# Side-chain recognition between a nanobody and a MerR family regulator

The target was a MerR family transcriptional regulator from Acidobacteriota, and the binder was a 115-residue nanobody. All structures and binding outcomes here were computed, and experiments might show otherwise.

Target sequence: MPLTVTNLARACGLSRSTVLYYESMGLLKAARRGTGNYRVYGERDLQRLRQVCLYRGAGLKLGDIRSILDRPLSDAAGVLERRLVELSGEIERLRDHQRAIARLLKKTDQLRRLPMVTKEKWVEIMKAAGFSAEDMHRWHAEFEKSAPQEHQEFLEFLHIPAEEVRSIRERSR

Starting nanobody: QLQLVESGGGLVQAGGSMRLSCAASRNVYGFPVGWHRQAPGKQRELVAKIFFDYIGYADSVKGRFTISRDNTKNTVYLQMNSLKVEDTAVYYCAAFDFRELERYWGQGTQVTVSS

In silico complex, binder last:
């Protein structure tokens, strides 16, 4: 069944203007023209647009996405691996920035309740008071033993991912 | 909002004993609670800690100091025995509220051990 620009955009959760922009950038092939000279897309165009959205969701730049869309996956692996390394570097830079801001704020103790630094604030408070990493592990162990549901809620309050929460709790048993 | 008030400090001769109290405005059972001290010219150091049922001590006070808690009075104690001149310091009680990510300190109480 032929798709209009509006139908294609709706199927991928995009604006009509975003789809047209992707077409202009070569991420989506130039549309056929139907009766009345409106753009017509097919199922192949929908699947290609979904691939674009997948790679955008993974953080790839549009130029990189274009370079791999028409290639076998084995040829694309180098681009994907390079982007993974770049993302890891960006994460580390952002964490450096977080640590620098946390250091600046220690004099005023204003870090509480920030979602992205909640775990780090707790760790810094404890270390500054002379508690070791082993003390912190022991505290988690006692917490799990004494109040397992509240321990779960605390770890979620710190915005720790579910897989890591399970790992911490397993190690605390 | 948690308030901590230390008491029990003073002057004592070497070899003597002293008990410090830290009264909390509410129950601190699961919170890490510590007794810290700061001697003249030195950094504040953790000497005893309690959280849940775990108790720990710095090597310098192990066997001489005992931390304990009375949950009905919301009070944490530090019993100090066989005191040495080097135990002279301002002693602080601290509690670390994991629910609000806050630390609370008492005002401190002076302990002076004379030879």
């Amino acid at each position: 069944m032929p798709l209009t620009v509006t139908n294609l955009a709706r199927a991928c959760g995009l604006s009509r203007s975003t789809v047209l922009y992707y077409e202009s950038m070569g991420l989506l092939k130039a549309a056929r023209r139907g009766t009345g000279n409106y753009r017509v897309y097919g199922e192949r165009d929908l699947q290609r647009l979904r691939q674009v959205c997948l790679y955008r969701g993974a953080g790839l730049k549009l130029g990189d996405i274009r370079s791999i869309l028409d290639r076998p996956l084995s040829d694309a692996a180098g681009v994907l691996e390079r982007r993974l390394v770049e993302l890891s570097g960006e994460i580390e830079r952002l964490r450096d920035h977080q640590r620098a801001i946390a250091r600046l704020l220690k004099k005023t103790d204003q870090l509480r309740r920030l979602p992205m630094v909640t775990k780090e604030k707790w760790v810094e408070i404890m270390k500054a008071a002379g508690f070791s990493a082993e003390d912190m592990h022991r505290w988690h162990a006692e917490f799990e033993k004494s109040a397992p549901q509240e321990h779960q809620e605390f770890l979620e309050f710190l915005h720790i991912p579910a897989e890591e929460v399970r790992s911490i709790r397993e190690r605390s048993r | 909002q948690l308030q901590l008030v230390e008491s029990g400090g003073g002057l004592v001769q070497a070899g003597g004993s002293m008990r410090l109290s830290c009264a909390a405005s509410r129950n601190v059972y699961g919170f890490p609670v510590g007794w810290h001290r700061q001697a003249p010219g030195k950094q504040r150091e953790l000497v005893a800690k309690i959280f849940f049922d775990y108790i720990g001590y710095a090597d310098s006070v192990k066997g001489r100091f005992t931390i304990s808690r009375d949950n009905t009075k919301n009070t944490v104690y530090l019993q100090m025995n066989s005191l040495k001149v080097e135990d002279t310091a301002v002693y602080y009680c601290a509690a670390f509220d994991f629910r609000e990510l806050e630390r609370y300190w008492g005002q401190g109480t002076q302990v002076t051990v004379s030879s």

Numbering is sequential along each chain, not by an antibody scheme; every residue numbered above 115 belongs to the target.

The starting design sat against a largely helical surface. P32 in CDR1 and F96, F98 and L101 in CDR3 covered hydrophobic target residues around W122, while the backbone of G30 hydrogen-bonded to target W139. In CDR2, K49 paired with target D135, and F51, F52 and Y54 lay along the target's R138 to S146 stretch. Framework residues H36 and L46 met target A129 to F131. Each variant was made from, and compared with, the best design so far, called the template.

1. Predicted affinity fell sharply following K49L. The CDR2 lysine had rested against target F131 and formed a salt bridge with D135, whereas the variant could not be placed reliably on the target. Leucine offers hydrocarbon but no charge, so losing the ion pair was a likely cause.

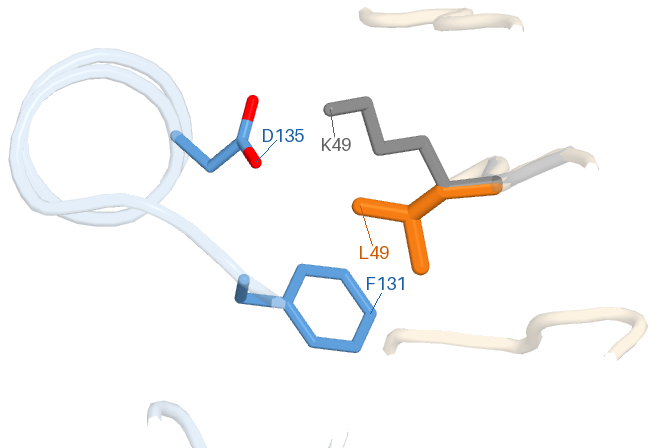
K49L laid onto the template's pose near target F131 and D135, with the old side chain gray, the new one orange and target residues blue. Here and below, any dashes link polar atoms that lie close in one sampled model; some don't hold up in repeat predictions, and the text doesn't count them.

2. F98Y appeared to leave modelled affinity higher, and this design became the template. Both rings at this CDR3 position contacted target W122, W139, F143 and F154. Tyrosine preserved the fit among these aromatics while adding a hydroxyl, but the unchanged contacts did not explain the gain.

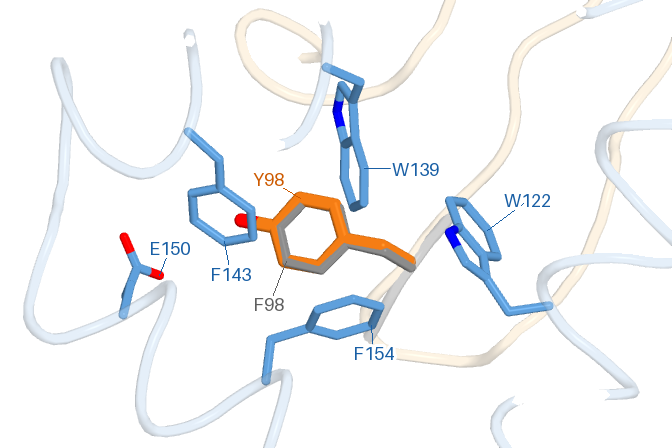
F98Y among target W122, W139, F143, E150 and F154.

3. With F96V, the nanobody was expected to bind more avidly, and the substitution was carried forward. Valine kept the CDR3 contacts with target W122, I125 and M126 but gave up A129 and F131. Binder R103 shifted from target I125 to A128, and binder P32 lost W122. A compact, branched side chain may have fitted this site more easily than a ring.

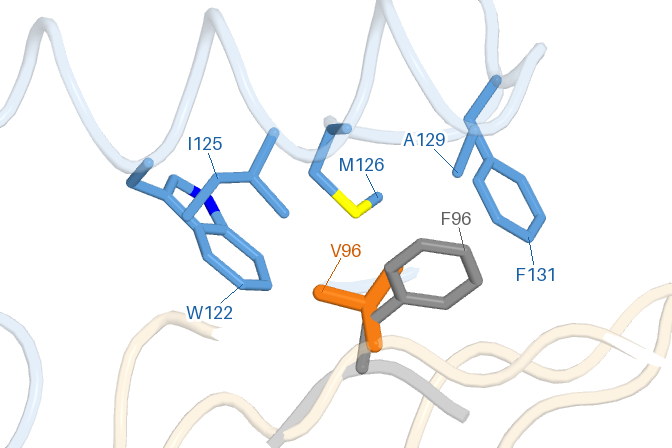
F96V beside target W122, I125, M126, A129 and F131.

4. Following P32N and V96I, the target was predicted to be bound far less well than by the template. Asparagine kept proline's contacts with target M126, F131 and W139 and hydrogen-bonded to W139, but the bond from binder G30 to that tryptophan disappeared. Isoleucine added contact with F131. Burying a polar amide may have been costly, although this design alone could not separate the substitutions.

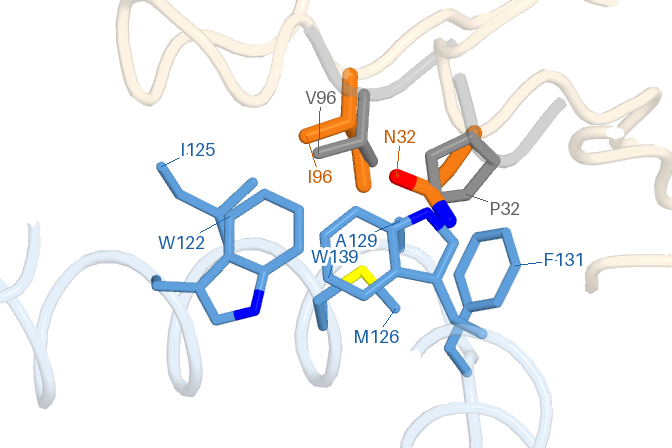
P32N and V96I with target W122, I125, M126, F131 and W139.

5. Modelling indicated that P32F greatly weakened the interface. Phenylalanine retained target M126, F131 and W139 and also reached W122 and D135, while binder F51 lost E142. Wider contact was therefore no guarantee of a better fit. The ring may have crowded the site, or CDR1 may have needed proline's backbone restraint.

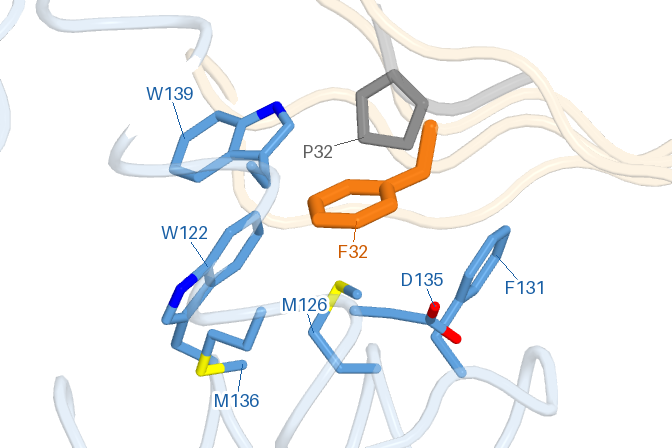
P32F amid target W122, M126, F131, D135, M136 and W139.

6. Introduced into the template, F52L and E102M impaired predicted binding. In CDR2, leucine still met target E142 and S146 but lost W139 and F143, and neighbouring F51 exchanged E142 for D135. Binder E102 had only grazed target K121 and I125, and methionine grazed I125 alone. Lost aromatic packing was a plausible cause, though neither substitution was tested singly.

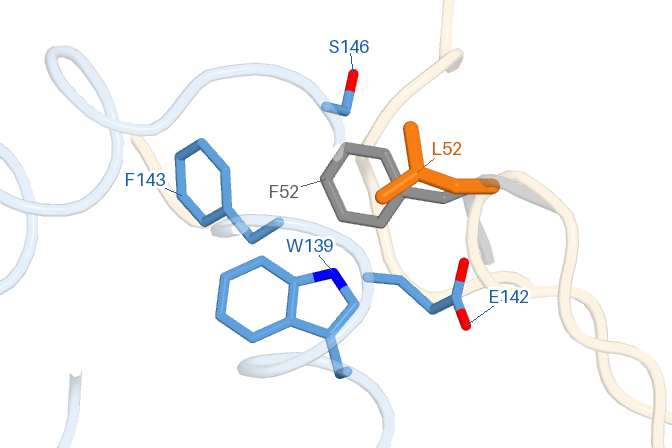
F52L against target W139, E142, F143 and S146.

7. Computed affinity dropped steeply after F52D and L101E, and no dependable binding arrangement emerged. Binder F52 had lain against target W139, E142, F143 and S146, and L101 against K121, W122, F157 and L158. Carboxylates are costly to strip of water and probably suited these largely nonpolar sites poorly; the aspartate may also have repelled E142.

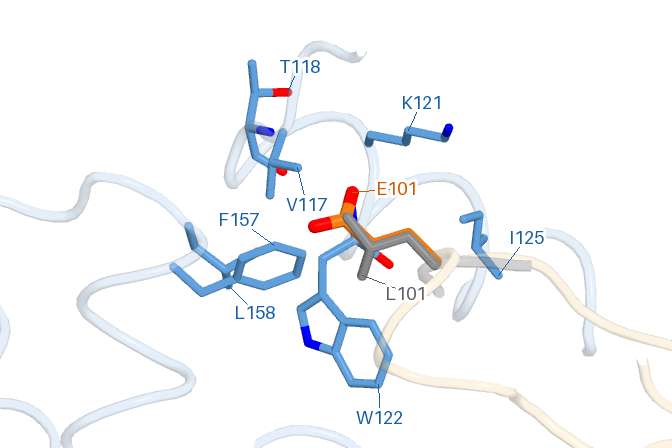
L101E laid onto the template's pose, near target V117, K121, W122, F157 and L158.

8. F52L with Y54F seemed to leave predicted affinity much lower. Leucine here kept target E142 and F143 but lost W139 and S146. F54 stayed against R138 and E142 without the hydrogen bond that tyrosine had made to R138. Elsewhere, binder K49 lost F131, while H36, F51 and V96 gained G130, D135 and F131, respectively. Both F52L designs thus lacked this position's contact with W139, a possible shared weakness.

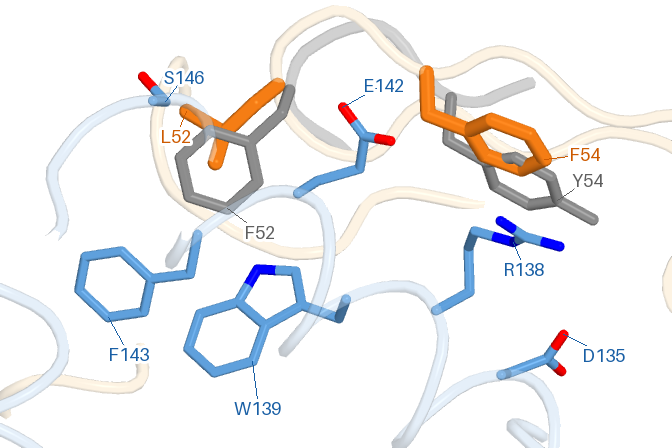
F52L and Y54F alongside target R138, W139, E142, F143 and S146.

9. With G34A, the nanobody was expected to bind much as before, and the template was retained. The added CDR1 methyl turned a marginal contact with target F131 into a firm one, but binder L46 lost that same ring. Target E150 gained a hydrogen bond from Y98 and a salt bridge from R99, without evident net benefit.

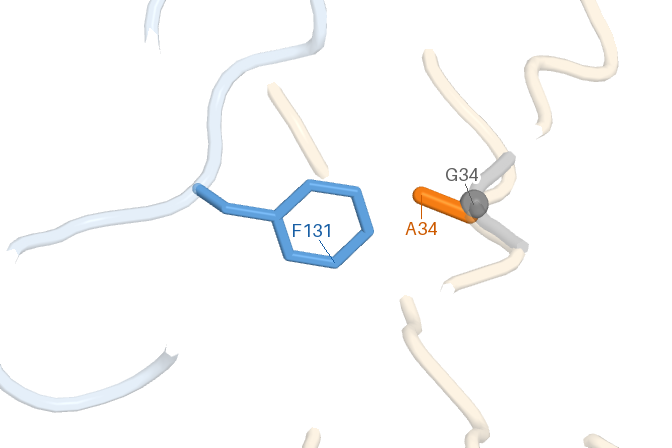
G34A next to target F131.

10. Following D97S and R103L, the target was predicted to be bound better, and both CDR3 substitutions entered the template. D97 had made no lasting target contact, and serine only brushed W122. Leucine lay against target A128 and A129, as arginine had, and binder P32 regained W122. Shedding charges beside a nonpolar surface may have helped, but the gain could be assigned only to the pair.

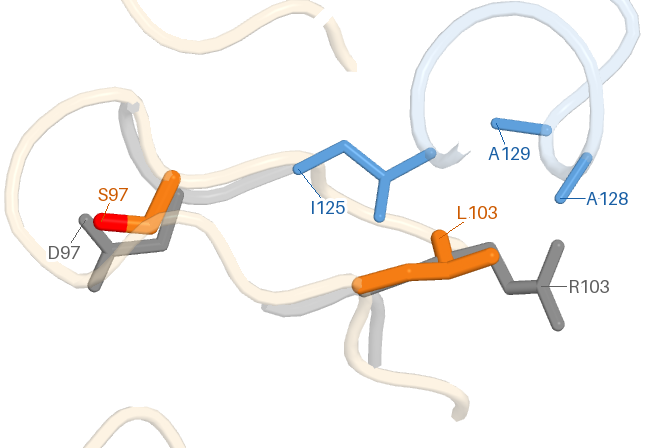
D97S and R103L with target I125, A128 and A129.

11. According to the model, Y98V weakened the interface. Valine kept target W122, W139 and F154 but no longer reached F143. This aromatic cluster apparently needed the length and flat face of a ring, unlike the site at binder position 96, where valine had served well.

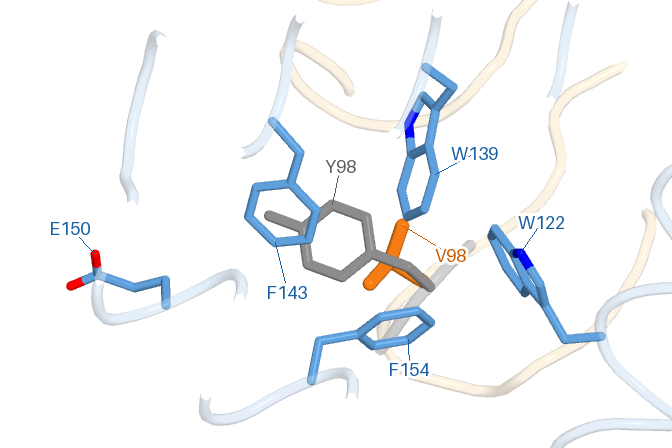
Y98V among target W122, W139, F143, E150 and F154.

12. Placed in the template, D53K made little difference to predicted binding and was not kept. The CDR2 aspartate had stood near the like charge of target E142, with which lysine made only glancing contact. Binder Y98 and R99 again bonded to E150. Relieving the apparent repulsion may have mattered little because water already screened it.

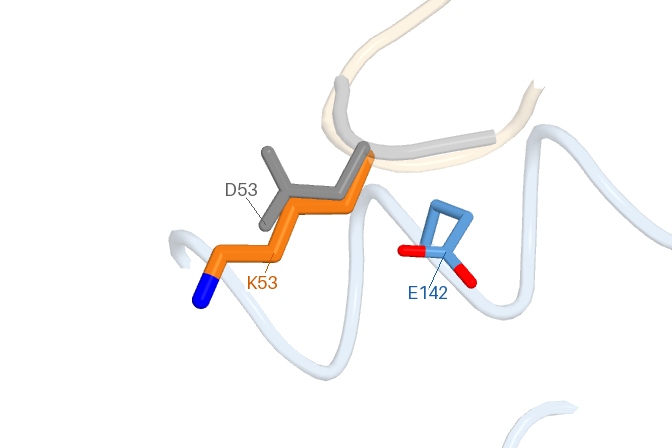
D53K near target E142.

13. Predicted affinity was maintained following Y54F alone, and the template stood. Either ring lay against target R138 and E142, so the hydroxyl seemed dispensable. This pointed to F52L, or the combination, as the problem in design 8, although the template had since changed.

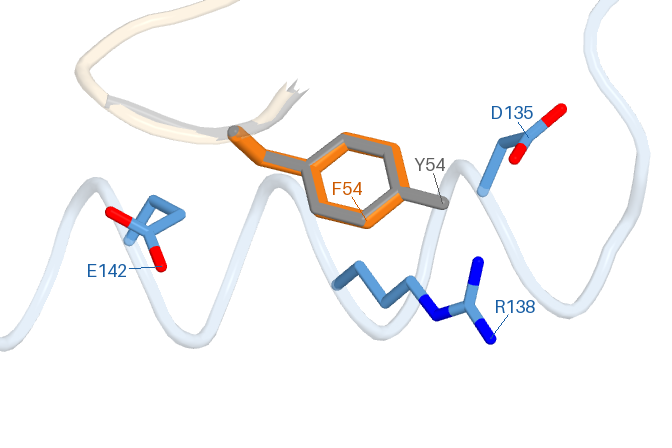
Y54F beside target D135, R138 and E142.

14. Y54F with V96I appeared to leave modelled affinity where it was, and neither was adopted. F54 kept target R138 and E142, while isoleucine added A129 to valine's contacts with W122, I125, M126 and F131. Binder Y98 and R99 engaged E150 once more. Tolerance of isoleucine here suggested that P32N had been the main liability in design 4.

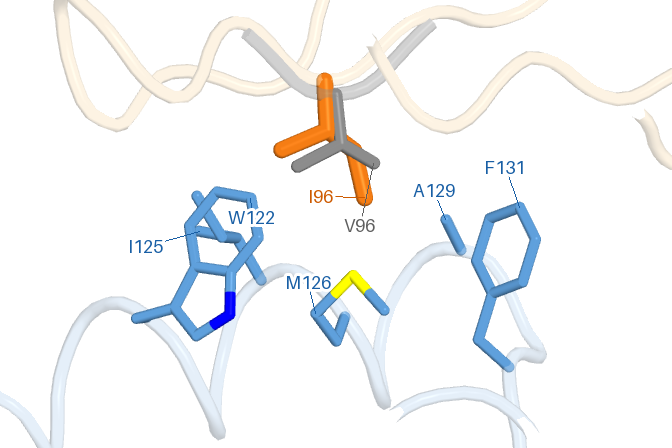
V96I against target W122, I125, M126, A129 and F131.

15. With F51W, the nanobody was expected to bind about as avidly as the template, which was retained. Tryptophan kept the CDR2 contacts with target F131, R138, W139 and E142 and added D135, while binder L46 lost G130. The site seemed to have room for a larger ring without rewarding it.

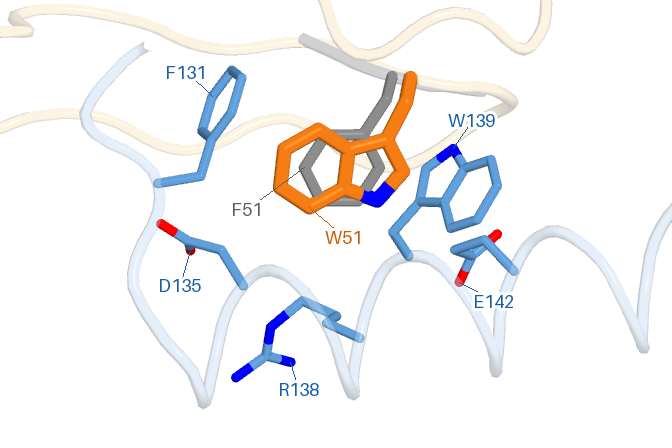
F51W alongside target F131, D135, R138, W139 and E142.

The best design overall was design 10, which carried F96V, D97S, F98Y and R103L. It had a confidently modelled interface and was predicted to bind far better than the starting nanobody.

Final nanobody: QLQLVESGGGLVQAGGSMRLSCAASRNVYGFPVGWHRQAPGKQRELVAKIFFDYIGYADSVKGRFTISRDNTKNTVYLQMNSLKVEDTAVYYCAAVSYRELELYWGQGTQVTVSS

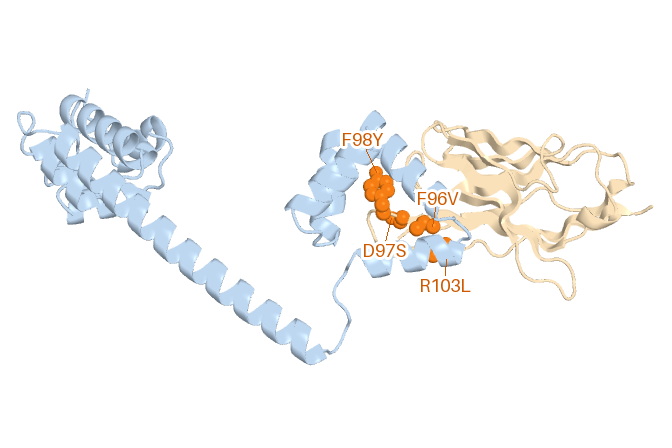
The final complex, with the target pale blue, the binder pale orange and the side chains from F96V, D97S, F98Y and R103L as orange spheres.

The predictions favored a binder that covered the target's hydrophobic surface around W122, F131 and W139 with side chains of matching size. In CDR3, this meant tyrosine at 98 for the aromatic cluster, valine or isoleucine at 96, and serine at 97 together with leucine at 103. In CDR1, proline was preferred at 32, near the backbone hydrogen bond from G30. In CDR2, the predictions favored lysine at 49 opposite target D135. They also supported keeping binder F52 and L101, although those were changed only in paired substitutions.

Alternative rings at binder positions 51 and 54, alanine at 34 and charge reversal at 53 were tolerated without predicted gain, as were added bonds to target E150. The changes to avoid were removing the charge at 49, placing a bulky or probably a polar residue at 32, giving up the ring at 98 or apparently at 52, and introducing acids together at 52 and 101.